User: This site sets two problems at once. One part is an exposed strand whose backbone wants partners, and beside it run helices where acidic side chains alternate with greasy ones. A binder must pair with the strand, bury the grease and still cope with the acids. The target is a bacterial DUF1877 family protein, and the binder is a nanobody that meets it mostly through CDR2.
Target sequence: MGILTNIVAAEEDEIAAIGESLRPVDEWSGIERRGIDTAKIATLHCLLTGDEFEEAIGAYEPVYVADEGAVVLRIADEVMERLATLDEDALDLVAGELAATEEYELEQWDAEDVQALVMDLADLARLADSQGQSLFVWMHPLLT
Starting nanobody sequence: EVQLVESGGGLVQAGGSLRLSCVASGIDISKSPIAWYRQPPGNERDWVATIGHGLFQKADSVKGRFTVSRDNAKNTLYLQMNSLEPEDTATYYCWDESNDIWGQGTLVTVSS

Predicted complex (target, then binder):
Amino acid sequence: MGILTNIVAAEEDEIAAIGESLRPVDEWSGIERRGIDTAKIATLHCLLTGDEFEEAIGAYEPVYVADEGAVVLRIADEVMERLATLDEDALDLVAGELAATEEYELEQWDAEDVQALVMDLADLARLADSQGQSLFVWMHPLLT
Amino acid sequence: EVQLVESGGGLVQAGGSLRLSCVASGIDISKSPIAWYRQPPGNERDWVATIGHGLFQKADSVKGRFTVSRDNAKNTLYLQMNSLEPEDTATYYCWDESNDIWGQGTLVTVSS
Repeated sequence: MGILTNIVAAEEDEIAAIGESLRPVDEWSGIERRGIDTAKIATLHCLLTGDEFEEAIGAYEPVYVADEGAVVLRIADEVMERLATLDEDALDLVAGELAATEEYELEQWDAEDVQALVMDLADLARLADSQGQSLFVWMHPLLT
Repeated sequence: EVQLVESGGGLVQAGGSLRLSCVASGIDISKSPIAWYRQPPGNERDWVATIGHGLFQKADSVKGRFTVSRDNAKNTLYLQMNSLEPEDTATYYCWDESNDIWGQGTLVTVSS
């Protein structure tokens, strides 16, 4: 529970501005949660794409690192496309599978929290897709 | 049973700020998506912003100028509007998506 996470819809040329923000959801459409780290993002990536975890985790090198410790990742295009196009029944299945993974279960994310996250991510992905945007993950390890 | 009441509208000069409130009764806003819409004179209602369980969405036209927030203890949704322009002149409504209930609206007039 040591990180604050914002996942936002934005343009590629806004990456630095996101990384320098103290709370990106004040400016960009997005999601605020605590405790979403790279491993949790990569686990979702695996469930949506079929990639192996090691392959997925390697795709999430930071695209920005701020001097004060914030890190920005870019969510893979295929992950965003799947989130934007899956229907509610498929998203429910993904959420159930995600909640059962070690990355979420050991950190005590209950199934309702995971479902809410997945549904919010799908809504955000649909907005980003409609505007030709991408999804970015802002993580700040010192803002708990 | 469900009721939404907007307030905080008024006349403001361009560049100014206003904070709108939407007080809800009959629902728990921490559990329901609530949106702000606006209707410019003679026009259709336009989506402005939505706050859900942890999702914040806003229209491109208000990006960087408007912030949506809520106070769960007061069951109240807020719209902070900064850098107001004459094009922001409209009646502002809050809308409960789950029950399809609208408030009565609050008029914002931005003078040049």
Numbering is sequential along each chain.

Expert: One caution first: the poses and outcomes here all come from a structure prediction model, and no assay has tested them. In the starting pose, the binder's G54 and F56 pair backbone to backbone with the target's E32 and G30. Binder L55 packs among I31, D120, D123 and L124, and K63 forms a salt bridge with E14.

User: First round, two CDR2 swaps together. True or false: Q57V plus K58Q would cost the binder some of its binding to the target.

Expert: True; a large loss of binding is predicted. In the parent sequence, Q57 packs on target L127, while K58's side chain H-bonds to the backbone of D26 and its own backbone H-bonds to S29. The variant's pose is too uncertain to read new contacts. Q58 is shorter than lysine and may reach D26 less well, but the pair can't be separated. The parent sequence stays.

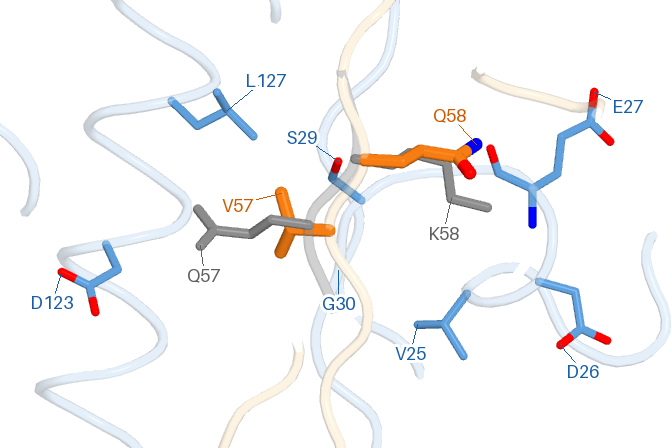
Q57V and K58Q laid onto the earlier design's pose, near target residues D26, S29 and L127; old side chains are gray, new ones orange and the target's residues blue. Each close-up shows one of several predicted models, with close polar atoms joined by dashes; only those that persist from model to model count as bonds in the text.

User: Next, the CDR2 phenylalanine. Assess whether the F56R variant is likely to gain or lose affinity for the target.

Expert: Likely to lose affinity, by a clear margin. F56 packs on target V25 and pairs through its backbone with G30. R56 has no reliably placed contacts. Arginine swaps an aromatic surface for a charged one, probably a poor match for V25. The parent sequence is unchanged.

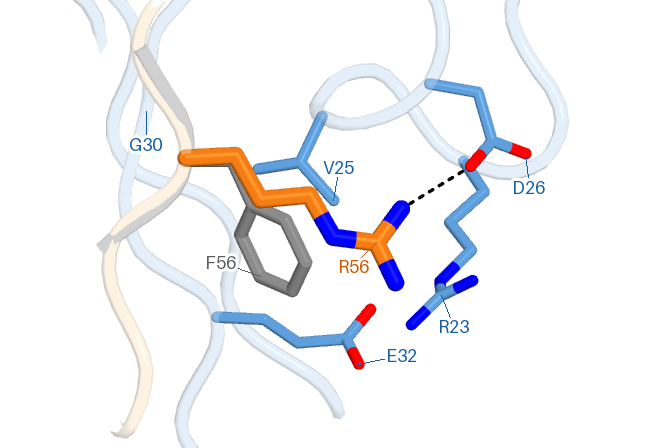
F56R beside target residues R23, V25 and G30.

User: One position back, a modest trim. Tell me if L55V compromises binding.

Expert: Yes, binding is predicted to be badly compromised. L55 sits mid-CDR2, packed on the target's I31, D120, D123 and L124. V55's placement is unclear, so no replacement contacts can be named. Valine is shorter, and probably fills that space less well. L55 stays.

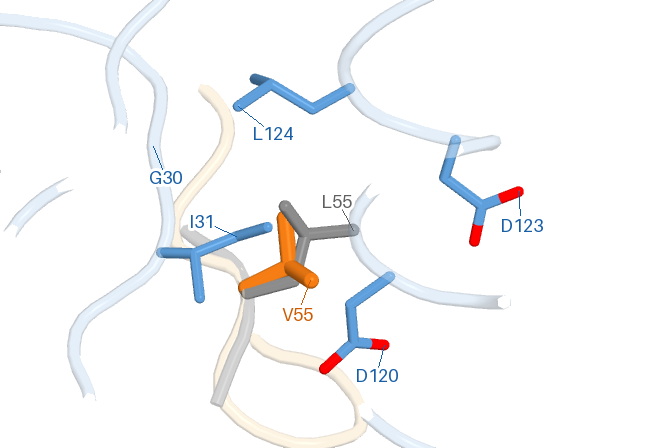
L55V near target residues I31, D120, D123 and L124.

User: Then try more bulk. Does L55F reduce how well the binder holds onto the target?

Expert: Yes, the hold is predicted to be much weaker. The same four-residue contact is at stake, and F55 gets no trustworthy pose there. Phenylalanine is greasy enough, so its larger, flat ring may simply fit badly. The parent sequence keeps L55.

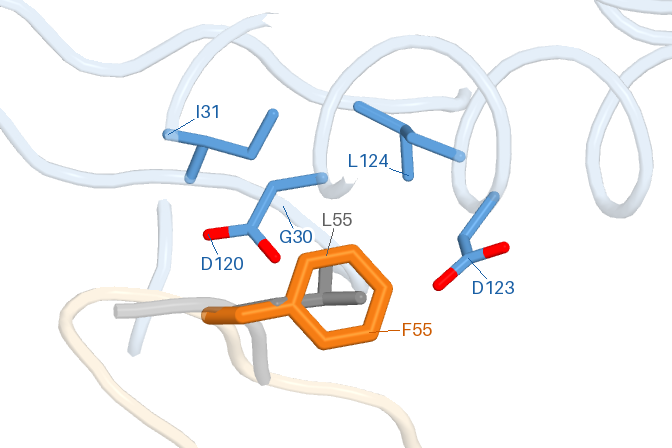
L55F near target residues I31, D120, D123 and L124.

User: What about a ring that also carries a hydroxyl? Would L55Y hurt how this binder sticks to the target?

Expert: Yes, it's predicted to hurt, and severely. L55's packing has no dependable substitute in the model. Tyrosine is also bulkier than leucine, so size is again a reasonable suspect. L55 is retained.

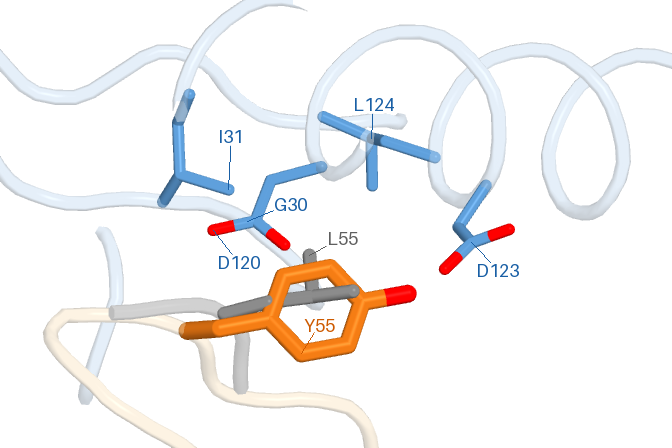
L55Y near target residues I31, D120, D123 and L124.

User: Back to position 56, with lysine. True or false: F56K would cost the binder some of its binding to the target.

Expert: True, a plain loss of binding is predicted. F56 offers V25 an aromatic face, and K56 settles into no clear position. As with arginine, a charged chain probably suits V25 poorly. The parent sequence still carries F56.

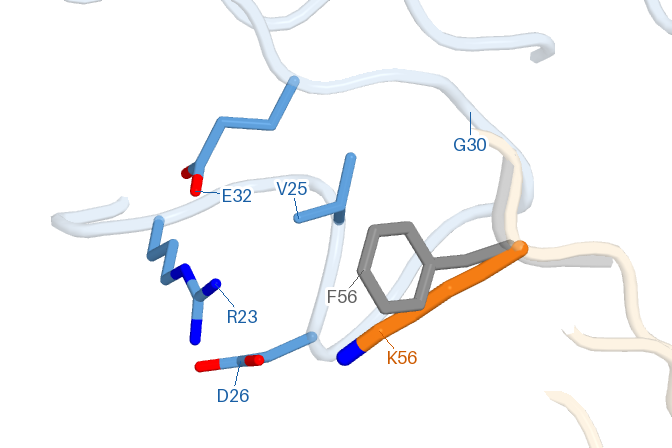
F56K beside target residues R23, V25 and G30.

User: Now the CDR2 glycine. Assess whether the G54Y variant is likely to gain or lose affinity for the target.

Expert: Likely to gain affinity, and by a large step. G54 has only its backbone pairing with E32. Y54 keeps that, H-bonds to R33, packs on R33, A116 and L117, and adds a backbone H-bond to D120. Nearby, the backbones of H53 and L55 also gain H-bonds to D120, and Q57 now packs on S29. Tyrosine probably helps by supplying an aromatic surface where glycine has no side chain. Y54 joins the parent sequence.

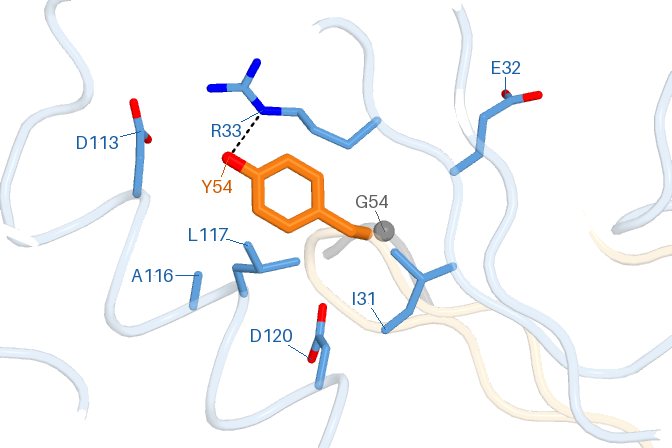
G54Y among target residues E32, R33, A116, L117 and D120.

User: The next round changes that tyrosine and its neighbor. Tell me if H53S with Y54P compromises binding.

Expert: Yes, binding is predicted to be heavily compromised. H53 packs on A116 and its backbone H-bonds to D120; Y54 has the contacts just described. Neither S53 nor P54 is placed with confidence. Proline lacks the aromatic ring and has a constrained backbone, which may disturb this stretch, though the round doesn't isolate it. H53 and Y54 remain.

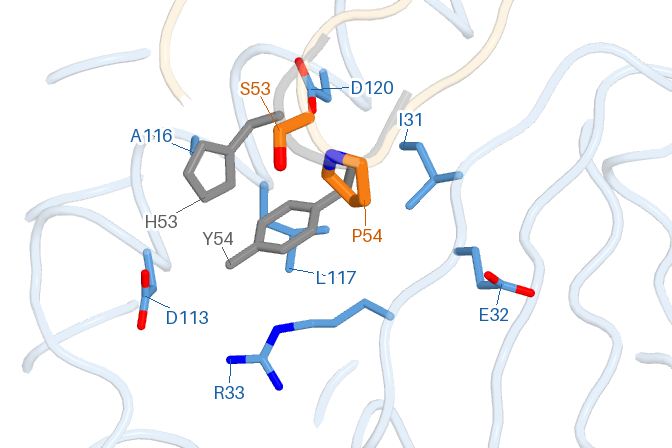
H53S and Y54P laid onto the earlier design's pose, near target residues E32, R33, A116 and D120.

User: Does Q57T with K58Y reduce how well the binder holds onto the target?

Expert: No, the hold is predicted to be about the same. T57 keeps the packing on S29 and L127 but loses Q57's side-chain H-bond to the backbone of D123. Y58 trades K58's bond to the D26 backbone for one to the V25 backbone, packs on W28 and S29, and keeps its backbone H-bond to S29. Elsewhere, L55 gains G30 but loses D123, D60 gains an H-bond to Q131, and H53 loses its bond to D120. Gains and losses may roughly cancel. Neither swap is carried forward.

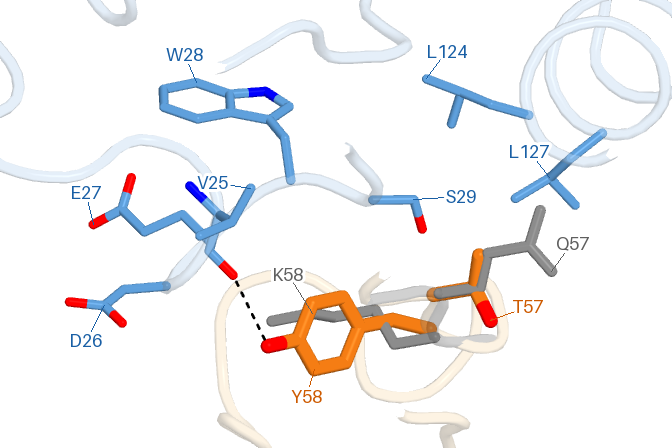
Q57T and K58Y near target residues V25, D26, W28, S29 and L127.

User: Keep K58, then, and pair the threonine with a CDR1 change. Would P33K plus Q57T hurt how this binder sticks to the target?

Expert: No, it should help, by a clear margin in the prediction. P33 makes no steady contact, whereas K33 forms a salt bridge with D123. T57 again keeps S29 and L127 while giving up the H-bond to D123's backbone. The opposite charges of K33 and D123 are the likelier source of the gain, but the two swaps weren't separated. Both enter the parent sequence.

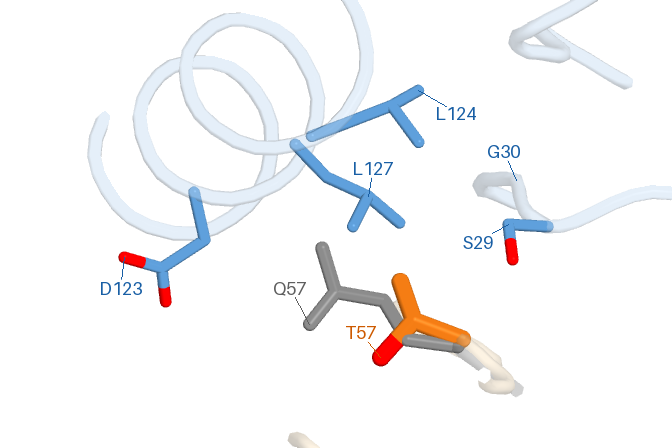
Q57T near target residues S29, D123, L124 and L127.

User: True or false: G52D together with L55F would cost the binder some of its binding to the target.

Expert: True, a large loss is predicted. G52, in CDR2, only grazes D120, while L55 packs on D120, D123 and L124 and H-bonds to D120 through its backbone. Neither new residue has a dependable pose. D52 would put a negative charge near acidic D120, and L55F alone already scored badly in an earlier background, so blame can't be divided. The parent sequence holds.

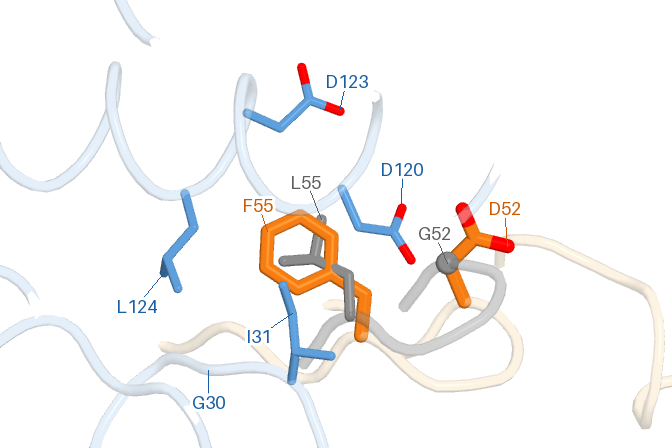
G52D and L55F near target residues I31, D120, D123 and L124.

User: Assess whether the L55N, K58R variant is likely to gain or lose affinity for the target.

Expert: Likely to lose affinity, and heavily. L55's packing and K58's bonds to D26 and S29 are both put at risk, and the model settles on no clear replacement. Asparagine is polar and smaller than leucine, so it probably packs poorly beside L124. K58R keeps the positive charge, but its own effect is hidden here. Both swaps are dropped.

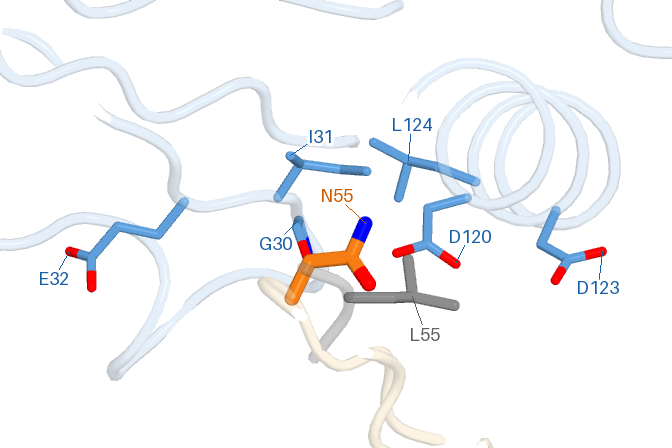
L55N laid onto the earlier design's pose, near target residues I31, D120, D123 and L124.

User: Tell me if Y54N with L55M compromises binding.

Expert: Yes, binding is predicted to be compromised, though less drastically than in the previous round. N54 keeps the backbone pairing with E32 and packing on R33, but loses the H-bond to R33, the packing on A116 and L117, and the backbone bond to D120. M55 packs on I31, D120 and D123, without L124 or its backbone bond to D120. H53 also loses A116 and D120. Losing tyrosine's ring probably matters, but M55 may share the cost. Y54 and L55 stay.

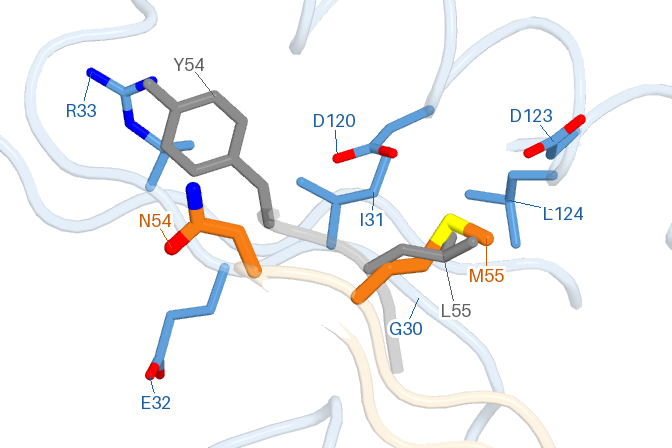
Y54N and L55M near target residues E32, R33, D120, D123 and L124.

User: Position 52 on its own now. Does G52S reduce how well the binder holds onto the target?

Expert: No, the hold is predicted to be essentially unaffected. G52 has only a marginal contact with D120, and S52 forms an H-bond to it. The contacts don't explain why that extra bond brings no gain. G52 is kept.

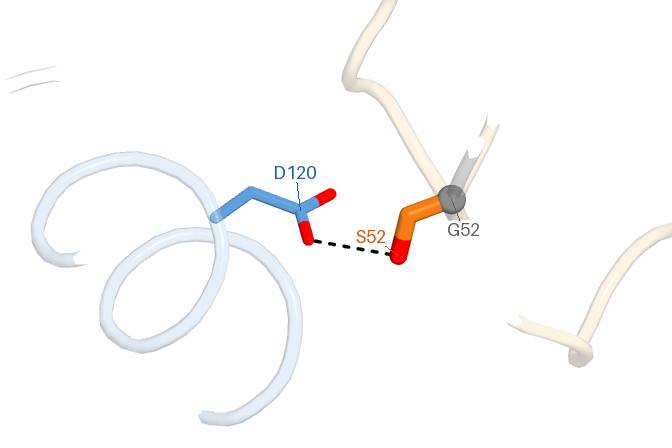
G52S beside target residue D120.

User: Would Y54R plus F56Q hurt how this binder sticks to the target?

Expert: Yes, it's predicted to hurt badly. R54 keeps the pairing with E32 and some packing on R33, but sets like charges close together and loses A116, L117 and D120. Q56 keeps its backbone pairing with G30 but loses V25. L55 gains G30 yet loses its backbone bond to D120, and H53 loses A116 and D120. Charge repulsion and lost aromatic surface both plausibly contribute, in unknown shares. The parent sequence is unchanged.

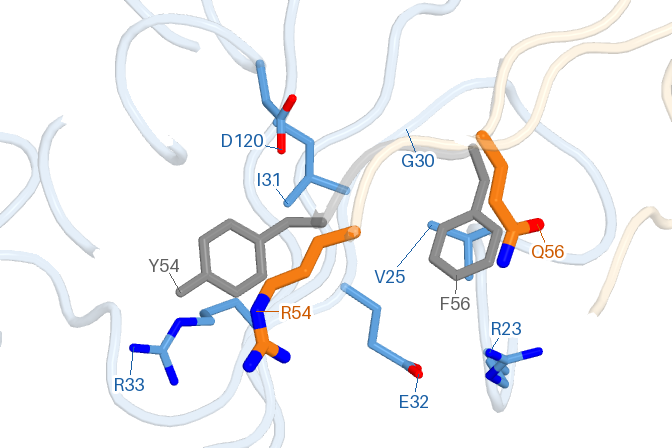
Y54R and F56Q near target residues V25, G30, E32, R33 and D120.

User: True or false: H53V with T57L would cost the binder some of its binding to the target.

Expert: False; it is predicted to gain binding, by a clear margin. V53 keeps H53's packing on A116 and backbone H-bond to D120. L57 gives up S29 but packs on both L124 and L127, where T57 reached only L127. K31, in CDR1, also gains a salt bridge with E112. Leucine against leucines is a likely benefit, though H53V could contribute. Both swaps are carried forward.

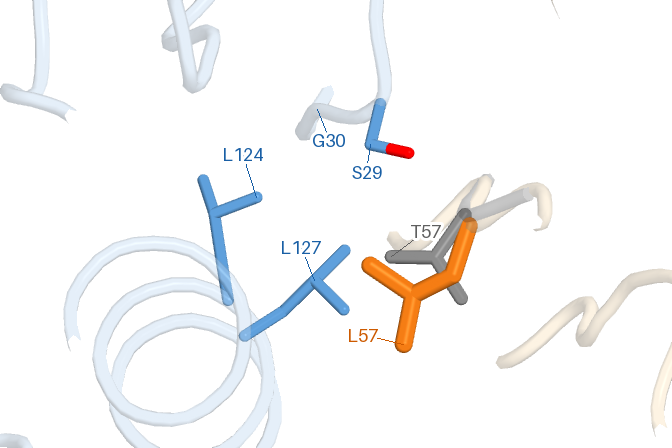
T57L near target residues S29, L124 and L127.

User: Assess whether the L55V, L57V variant is likely to gain or lose affinity for the target.

Expert: Likely to lose affinity, by a large amount. V55 keeps its packing and backbone bond to D120 and picks up I31, but loses D123. V57 keeps L127 and regains S29, but loses L124. Both side chains are shorter, which probably weakens the packing; the round can't apportion the loss. Both leucines stay.

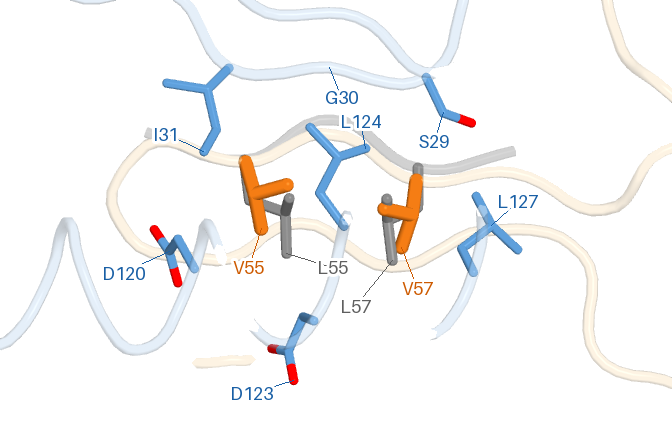
L55V and L57V near target residues I31, D120, D123, L124 and L127.

User: Tell me if G52A with L55F compromises binding.

Expert: Yes, binding is predicted to be severely compromised. G52's slight contact and L55's packing on D120 and D123 have no confident successors. The bulk of F55 is a fair suspect, given the earlier L55F results, but G52A was never tried alone. The parent sequence stands.

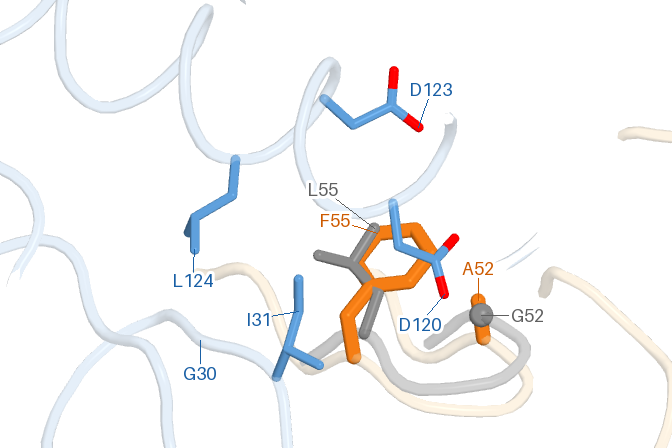
G52A and L55F near target residues I31, D120, D123 and L124.

User: So which sequence comes out on top?

Expert: The one carrying P33K, H53V, G54Y and Q57L, predicted to bind far better than the start.
Final nanobody sequence: EVQLVESGGGLVQAGGSLRLSCVASGIDISKSKIAWYRQPPGNERDWVATIGVYLFLKADSVKGRFTVSRDNAKNTLYLQMNSLEPEDTATYYCWDESNDIWGQGTLVTVSS

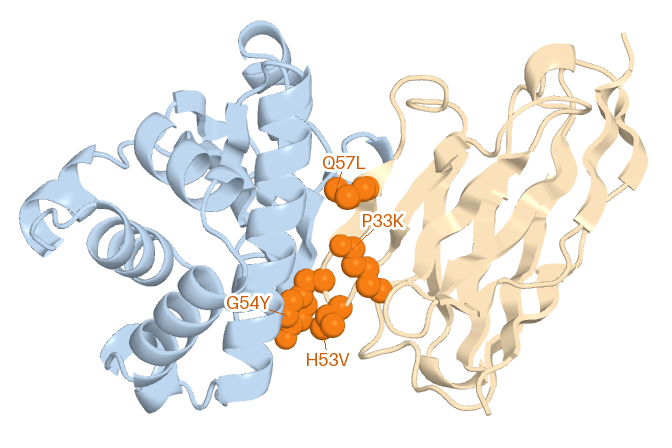
The whole final complex, with the target in pale blue, the binder in pale orange, and the changed side chains K33, V53, Y54 and L57 as orange spheres.

User: What does this target want from a binder?

Expert: The predictions favor a CDR2 that pairs with the strand at E32 and G30 while its side chains cover the neighboring helices. Position 54 wants tyrosine, the clearest single gain; asparagine, arginine and proline appeared only in losing pairs. Position 55 wants leucine: valine, phenylalanine and tyrosine each lost heavily alone. Position 56 favors an aromatic residue against V25, and lysine or arginine there is best avoided.

Position 57 seems to suit leucine facing L124 and L127, with threonine tolerated, though each arrived alongside another swap. Position 53 accepts valine or histidine. K58 is a sound default; tyrosine held up when paired with Q57T. Position 52 can be glycine or serine, while aspartate remains doubtful beside D120.

Around the edge, positive charges suit the target's acids: K33 with D123, K31 with E112, K63 with E14. Keep positive charge away from R33, though, and don't trade away greasy packing at the center to add polar contacts.